The target is an anti-sigma factor from a Verrucomicrobiae bacterium.

Target sequence: MNNEFEILSAFLESFEPEVSGRSAEPVSDADRDKIERFARGELGADERAAVAPMLAANENAMRVLLRALGKGA

Starting minibinder: SSKELAERIMAVIIYLIEGLIKQIKNINPKGVSLKALKRKRRKILRNVDKAIEESEKNGLTEKVKELKEKRTELEEAFKKKLAEVEKAHQ

Structure prediction before any mutation:
């Protein structure tokens, strides 16, 4: 009974950035906009590469992404 | 909508796997535990297999193909890095 969200969360844990990289800092409005655009496929390759480390390091950034993916469906 | 959401999530997973491949290739073999690296490989490959299974369940044929390709890339990256770590341990 595997859920796509659970699998995604497991990959984030396996990605394991620097020891101090795991955080729950608030996501700025600018970063929220980037994550939402990423979820809709509206970012170019360079912008996608810039977003990926933030998603790996910040739990709140990942929550924004998951919410945006659910809304887009 | 459920199939569409699953497809978008798998696309994100594939992007994360690409990042993991780069991360593995950049590991300094002198500064890593062989045991920890083997555990990381097992965990990551199990999660890739779960993503493949879930994609098959959702009829995401293209994502299954992409994930299998990434699995092969991951296995090769780990194989090379493990060999480097083993050699450095000698």
């Amino acid at each position: 009974m595997n859920n796509e969200f659970e699998i995604l969360s497991a990959f984030l844990e396996s990605f394991e950035p620097e020891v101090s990289g795991r955080s729950a800092e608030p996501v700025s409005d600018a970063d929220r906009d980037k994550i939402e655009r990423f979820a809709r496929g509206e970012l170019g390759a360079d912008e996608r590469a810039a977003v990926a480390p933030m998603l790996a390091a910040n739990e709140n950034a990942m929550r924004v992404l998951l919410r945006a993916l659910g809304k887009g469906a | 909508s459920s199939k569409e959401l699953a497809e978008r999530i798998m696309a994100v997973i594939i992007y994360l796997i690409e990042g993991l491949i780069k991360q593995i290739k950049n590991i300094n073999p002198k500064g890593v535990s062989l045991k920890a690296l083997k555990r990381k490989r097992r965990k990551i490959l199990r999660n890739v297999d779960k993503a493949i299974e879930e994609s098959e369940k959702n009829g995401l044929t293209e994502k299954v193909k992409e994930l299998k390709e990434k699995r092969t890339e991951l296995e090769e990256a780990f194989k090379k890095k493990l060999a480097e770590v083993e050699k450095a341990h000698q």

All structures and mutation effects described here came from computational predictions rather than measurements.

The design with Y15->K and G19->L, both in the binder's first helix, was predicted to engage the target more strongly than the starting design. Y15 had rested against target F38 and R48; lysine kept only R48, despite their like charges. G19 had only grazed target F15, whereas leucine reached F15 and A49, and binder E18 gained a salt bridge to R48. The added hydrophobic contact may have helped, but neither mutation was tested alone. Both were carried forward.

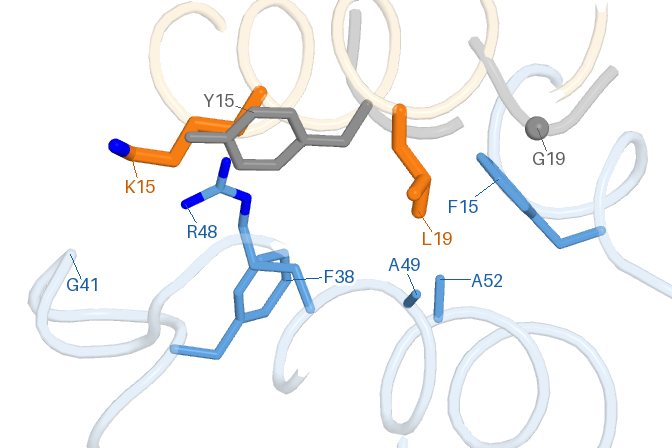
Y15->K and G19->L near target F15, F38, R48 and A49, with old side chains gray, new ones orange and target residues blue. Each close-up shows one of several predicted models, with close polar atoms joined by dashes; only those that persist from model to model count as bonds in the text.

A6->L, also in the first helix, was equivalent in predicted binding to the best design so far. Leucine touched target E4 just as alanine had, and a charged neighbor presumably offered little to a larger hydrophobic group. Alanine stayed.

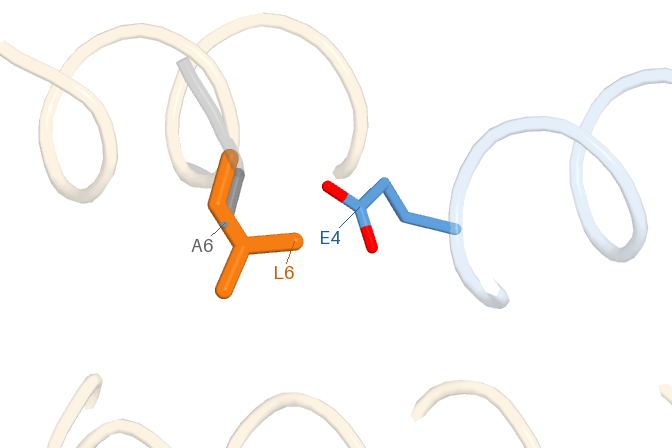
A6->L beside target E4.

With S2->N, in the binder's N-terminal loop, the modelled hold was neither tighter nor looser. Serine had only brushed target M1 and asparagine found no lasting partner, suggesting a peripheral position. Serine was retained.

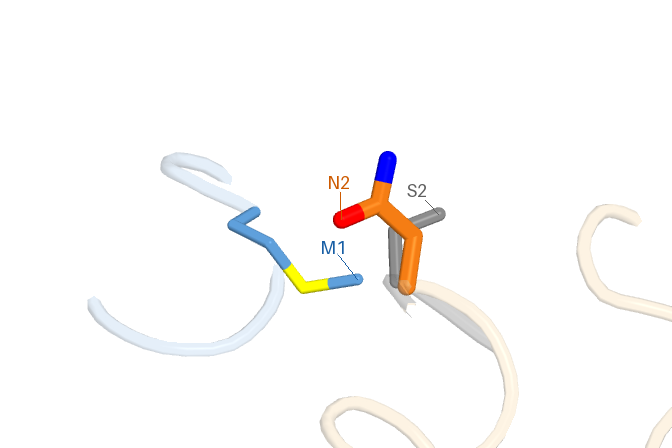
S2->N beside target M1.

Carrying L16->I and K40->T, the modelled complex appeared far less stable, and both were dropped. Binder L16 had nestled among target L12, F15 and F38, while K40, in the second helix, scarcely reached target S14. The variant could not be placed reliably. Isoleucine branches closer to the backbone and may have fitted poorly, though the threonine could also have contributed.

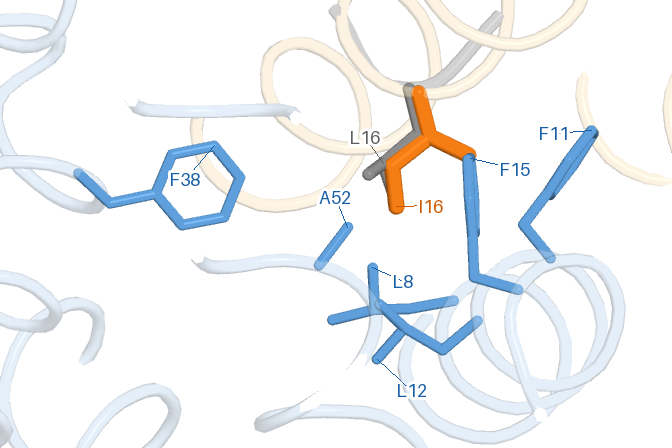
L16->I, overlaid on the earlier pose, among target L12, F15 and F38.

The I17->V design was predicted to bind about as well as the best design so far. Both side chains reached from the first helix to target F11, so the smaller hydrophobic group apparently sufficed. Isoleucine remained.

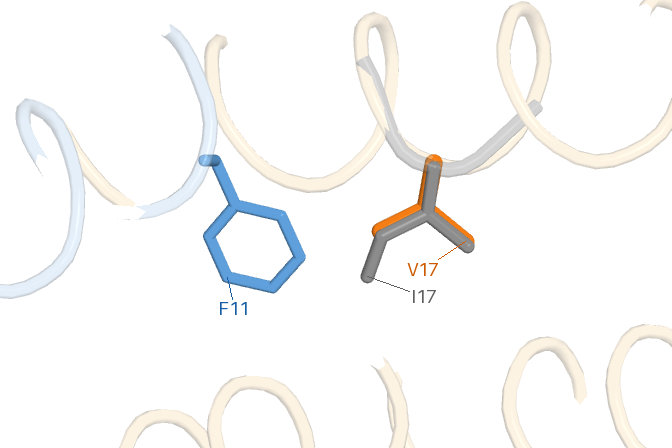
I17->V against target F11.

The R8->H design was predicted to engage the target less strongly and was discarded. From the first helix, arginine had lain against target G72 and hydrogen-bonded to its backbone. The histidine variant's position was uncertain, but this shorter side chain may have been unable to reach that far.

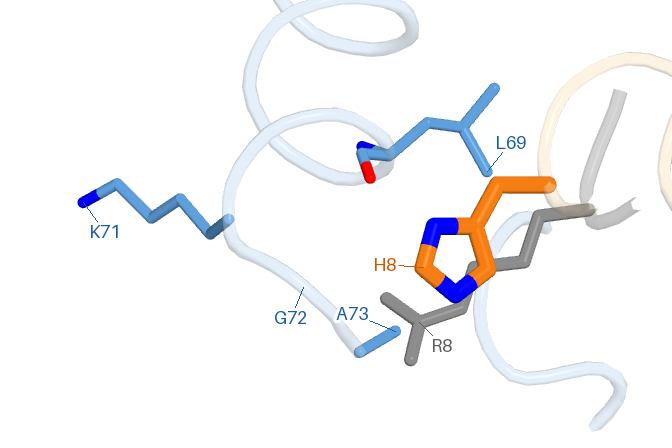
R8->H near target L69, K71, G72 and A73.

R8->W gave weaker predicted binding than the best design so far. The pose shifted, with tryptophan meeting target F38, R48 and A49 instead of G72. Binder L5 lost target L69, and binder K15 lost R48. The new aromatic contacts apparently did not repay the rearrangement, and arginine stayed.

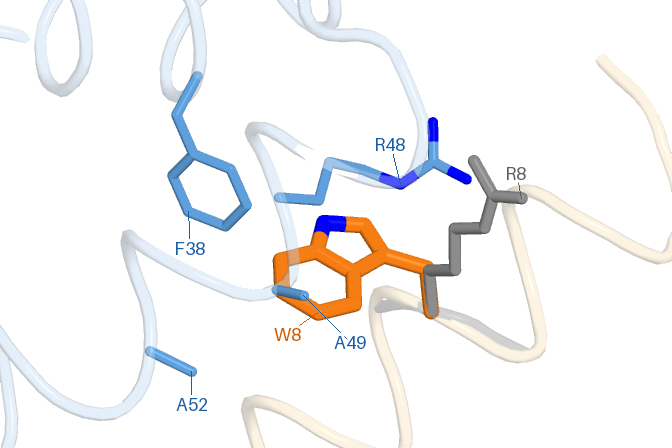
R8->W near target F38, R48 and A49, with the old binder overlaid on the new pose.

With I9->Y and K40->Y, the modelled hold was much looser. Binder I9, in the first helix, had touched target E4 and L8, while K40 made only glancing contact with target S14. No dependable pose emerged. A ring at position 9 may have crowded the interface, but the two effects could not be separated. Neither was kept.

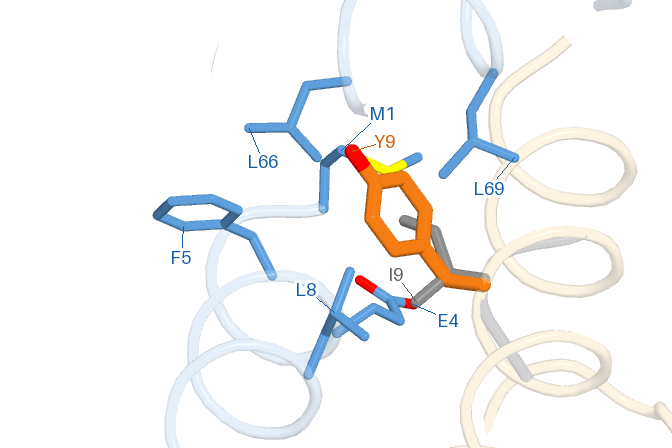
I9->Y, overlaid on the earlier pose, near target E4, F5 and L8.

Carrying R8->Y and N47->V, the modelled complex appeared less stable, so both were set aside. R8 had bonded to the backbone of target G72, and N47, in the second helix, had leaned on target F11. The new placement was unreliable. The earlier R8 replacements made losing arginine a plausible cause, without clearing the valine.

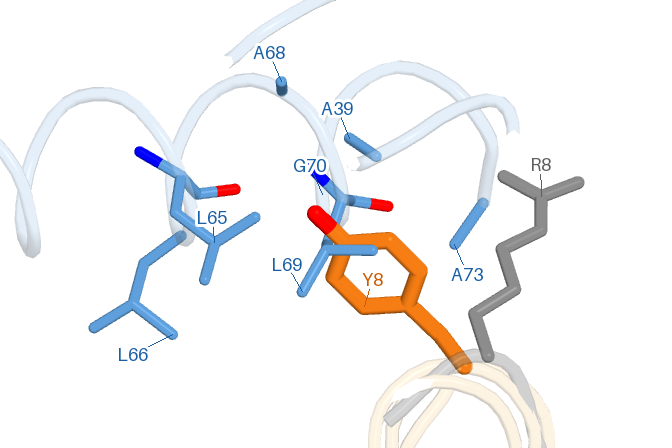
R8->Y, overlaid on the earlier pose, near target L65, L69 and A73.

For K22->R, in the first helix, predicted binding matched the best design so far. Lysine had barely reached target A45, while arginine formed a salt bridge with target D46. Such pairs often add little when water competes for the charges, which may have applied here. Arginine was not adopted.

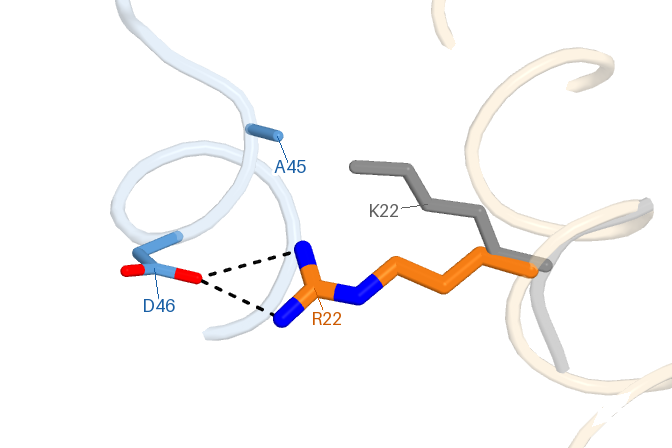
K22->R near target A45 and D46.

The E18->D design was predicted to engage the target about as strongly. The shorter aspartate lost binder E18's salt bridge to target R48 and gained no regular contact, suggesting that this bridge contributed little. Glutamate stayed.

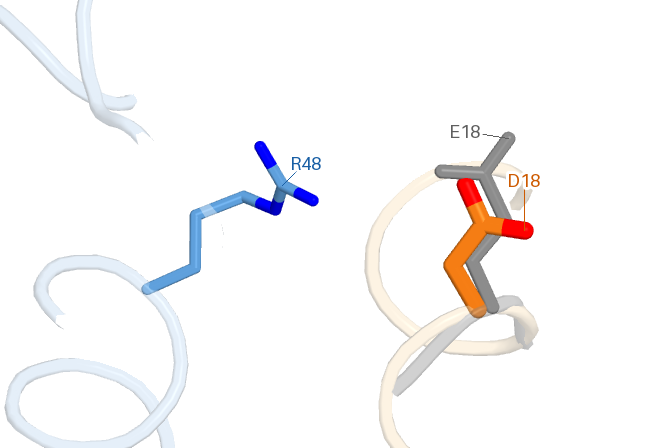
E18->D beside target R48.

A6->T was equivalent in predicted binding and was not kept. Threonine turned alanine's simple contact with target E4 into a hydrogen bond, but binder N58 lost its own bond to E4, and binder E54 lost contact with it. The changes may have cancelled.

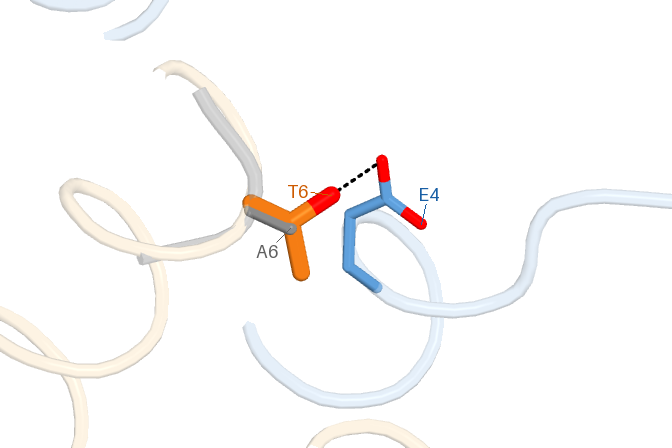
A6->T beside target E4.

With L16->Y, the modelled hold was far looser, and leucine was retained. Leucine had fitted among target L12, F15 and F38, while the variant had no trustworthy pose. Tyrosine's bulk and hydroxyl probably suited that hydrophobic pocket poorly. Together with the design containing L16->I, this suggested a site sensitive to shape.

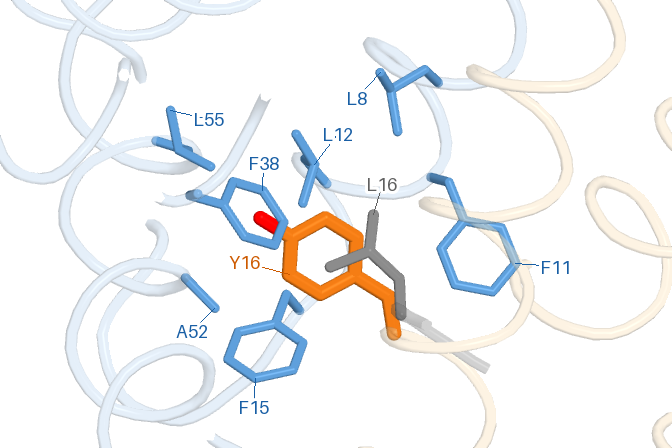
L16->Y, overlaid on the earlier pose, among target L12, F15 and F38.

Carrying I9->T, the modelled complex appeared more stable, and this became the best design so far. Threonine kept isoleucine's contacts with target E4 and L8 and added F5, while binder R8 gained a hydrogen bond to the backbone of target L69. A smaller, partly polar side chain may have let the helix settle better where charged and hydrophobic target residues met.

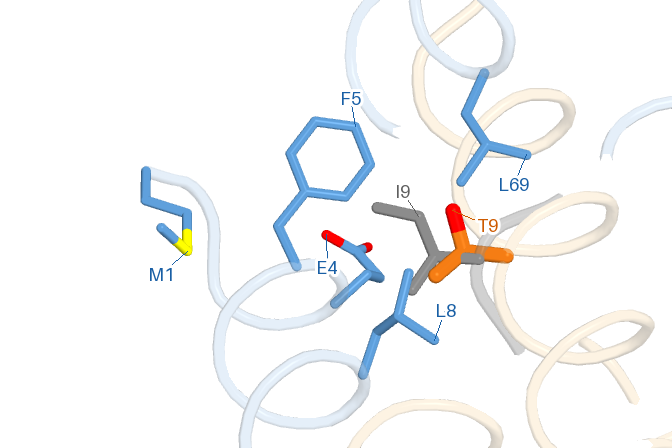
I9->T near target E4, F5 and L8.

The T9->M design was predicted to bind worse than the best design so far. Methionine touched the same target residues, E4, F5 and L8, but binder L5 lost target F5. The longer chain may have displaced its neighbor, consistent with limited room at position 9. Threonine stayed.

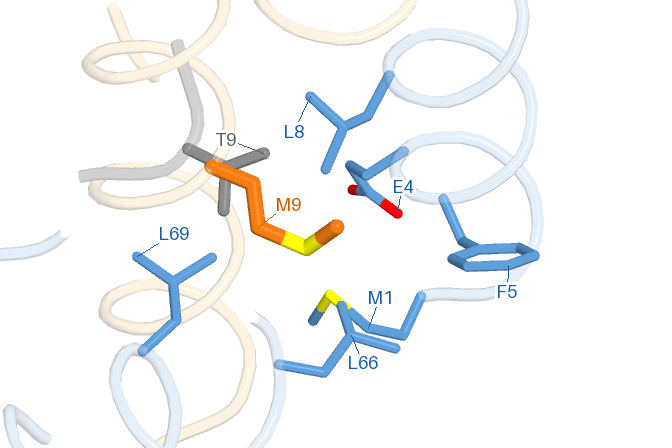
T9->M near target E4, F5 and L8.

The K22->A design was predicted to engage the target far more strongly and became the best design so far. Lysine had only skimmed target A45, and alanine had no persistent partner, so the contacts did not explain the gain. Alanine favors helices and removes a long, charged side chain, one that arginine would have preserved, but either explanation was conjecture.

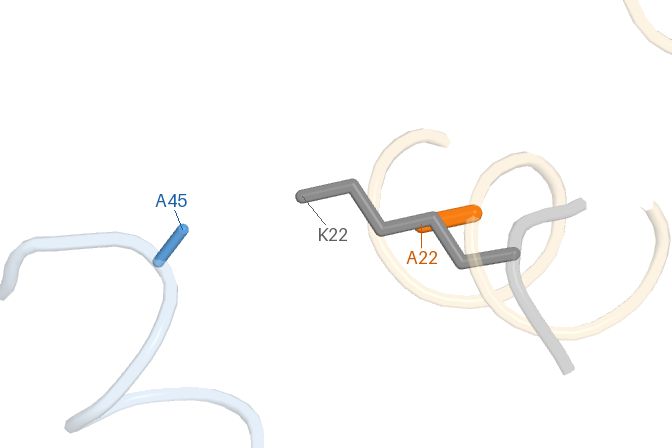
K22->A near target A45.

M10->A with N47->V gave much weaker predicted binding, and both were rejected. In the first helix, alanine lost methionine's contact with target E4. Valine touched target I7 and A10 as well as asparagine's partner F11, yet binder L5, V12 and I13 lost target F5, A39 and I7, respectively. The first helix seemed less well seated, though neither mutation could be singled out.

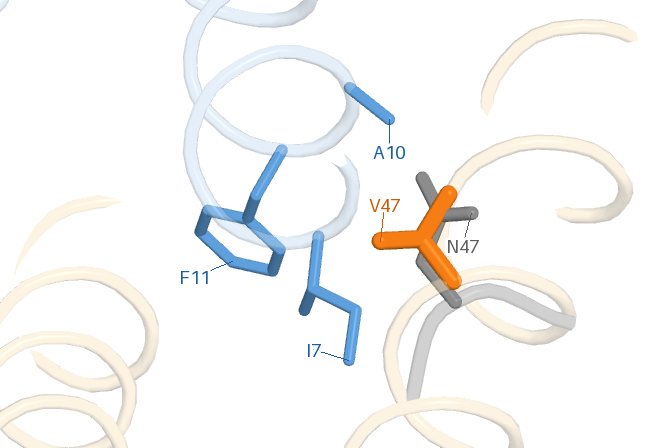
N47->V near target I7, A10 and F11.

With A51->V, in the second helix, the modelled hold was much looser. Alanine had lightly touched target I7 and F11, and valine only grazed I7. Binder L5, V12 and K50 lost target F5, A39 and I7, respectively, although some other contacts formed. The branched side chain may have disturbed how the helices sat on the target. Alanine stayed.

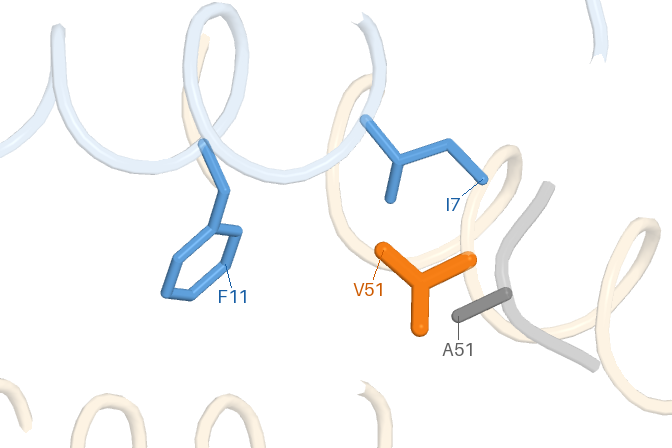
A51->V near target I7 and F11.

The best design overall carried I9->T, Y15->K, G19->L and K22->A. It had a confidently modelled interface and was predicted to bind far better than the starting design.

Final sequence: SSKELAERTMAVIIKLIELLIAQIKNINPKGVSLKALKRKRRKILRNVDKAIEESEKNGLTEKVKELKEKRTELEEAFKKKLAEVEKAHQ

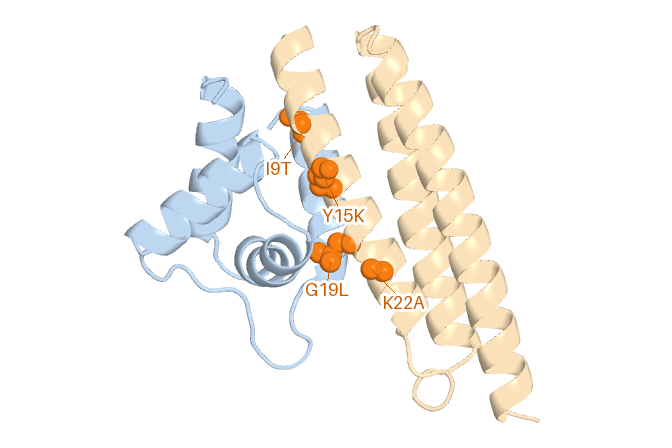
The final complex, with the target pale blue, the binder pale orange and the side chains changed from the start as orange spheres.

The predictions favored a hydrophobic face on the binder's first helix: L5 against target F5 and L69, V12 against F38 and A39, and I13, I17, L19 and L20 around the patch containing F11 and F15. Leucine was preferred at binder position 16, among target L12, F15 and F38, while position 17 also tolerated valine. Position 8 favored arginine reaching the target's C-terminal backbone, position 9 a small threonine, and positions 22 and 51 alanine. From the second helix, N47 and V48 helped cover target F11. K15 and L19 were supported only as a pair.

The predictions argued against aromatic rings at binder positions 8 and 16, larger side chains at 9 and 51, and replacing M10 and N47 together with alanine and valine. Adjusting polar contacts at positions 2, 6 and 18, or adding a salt bridge at 22, brought no predicted gain.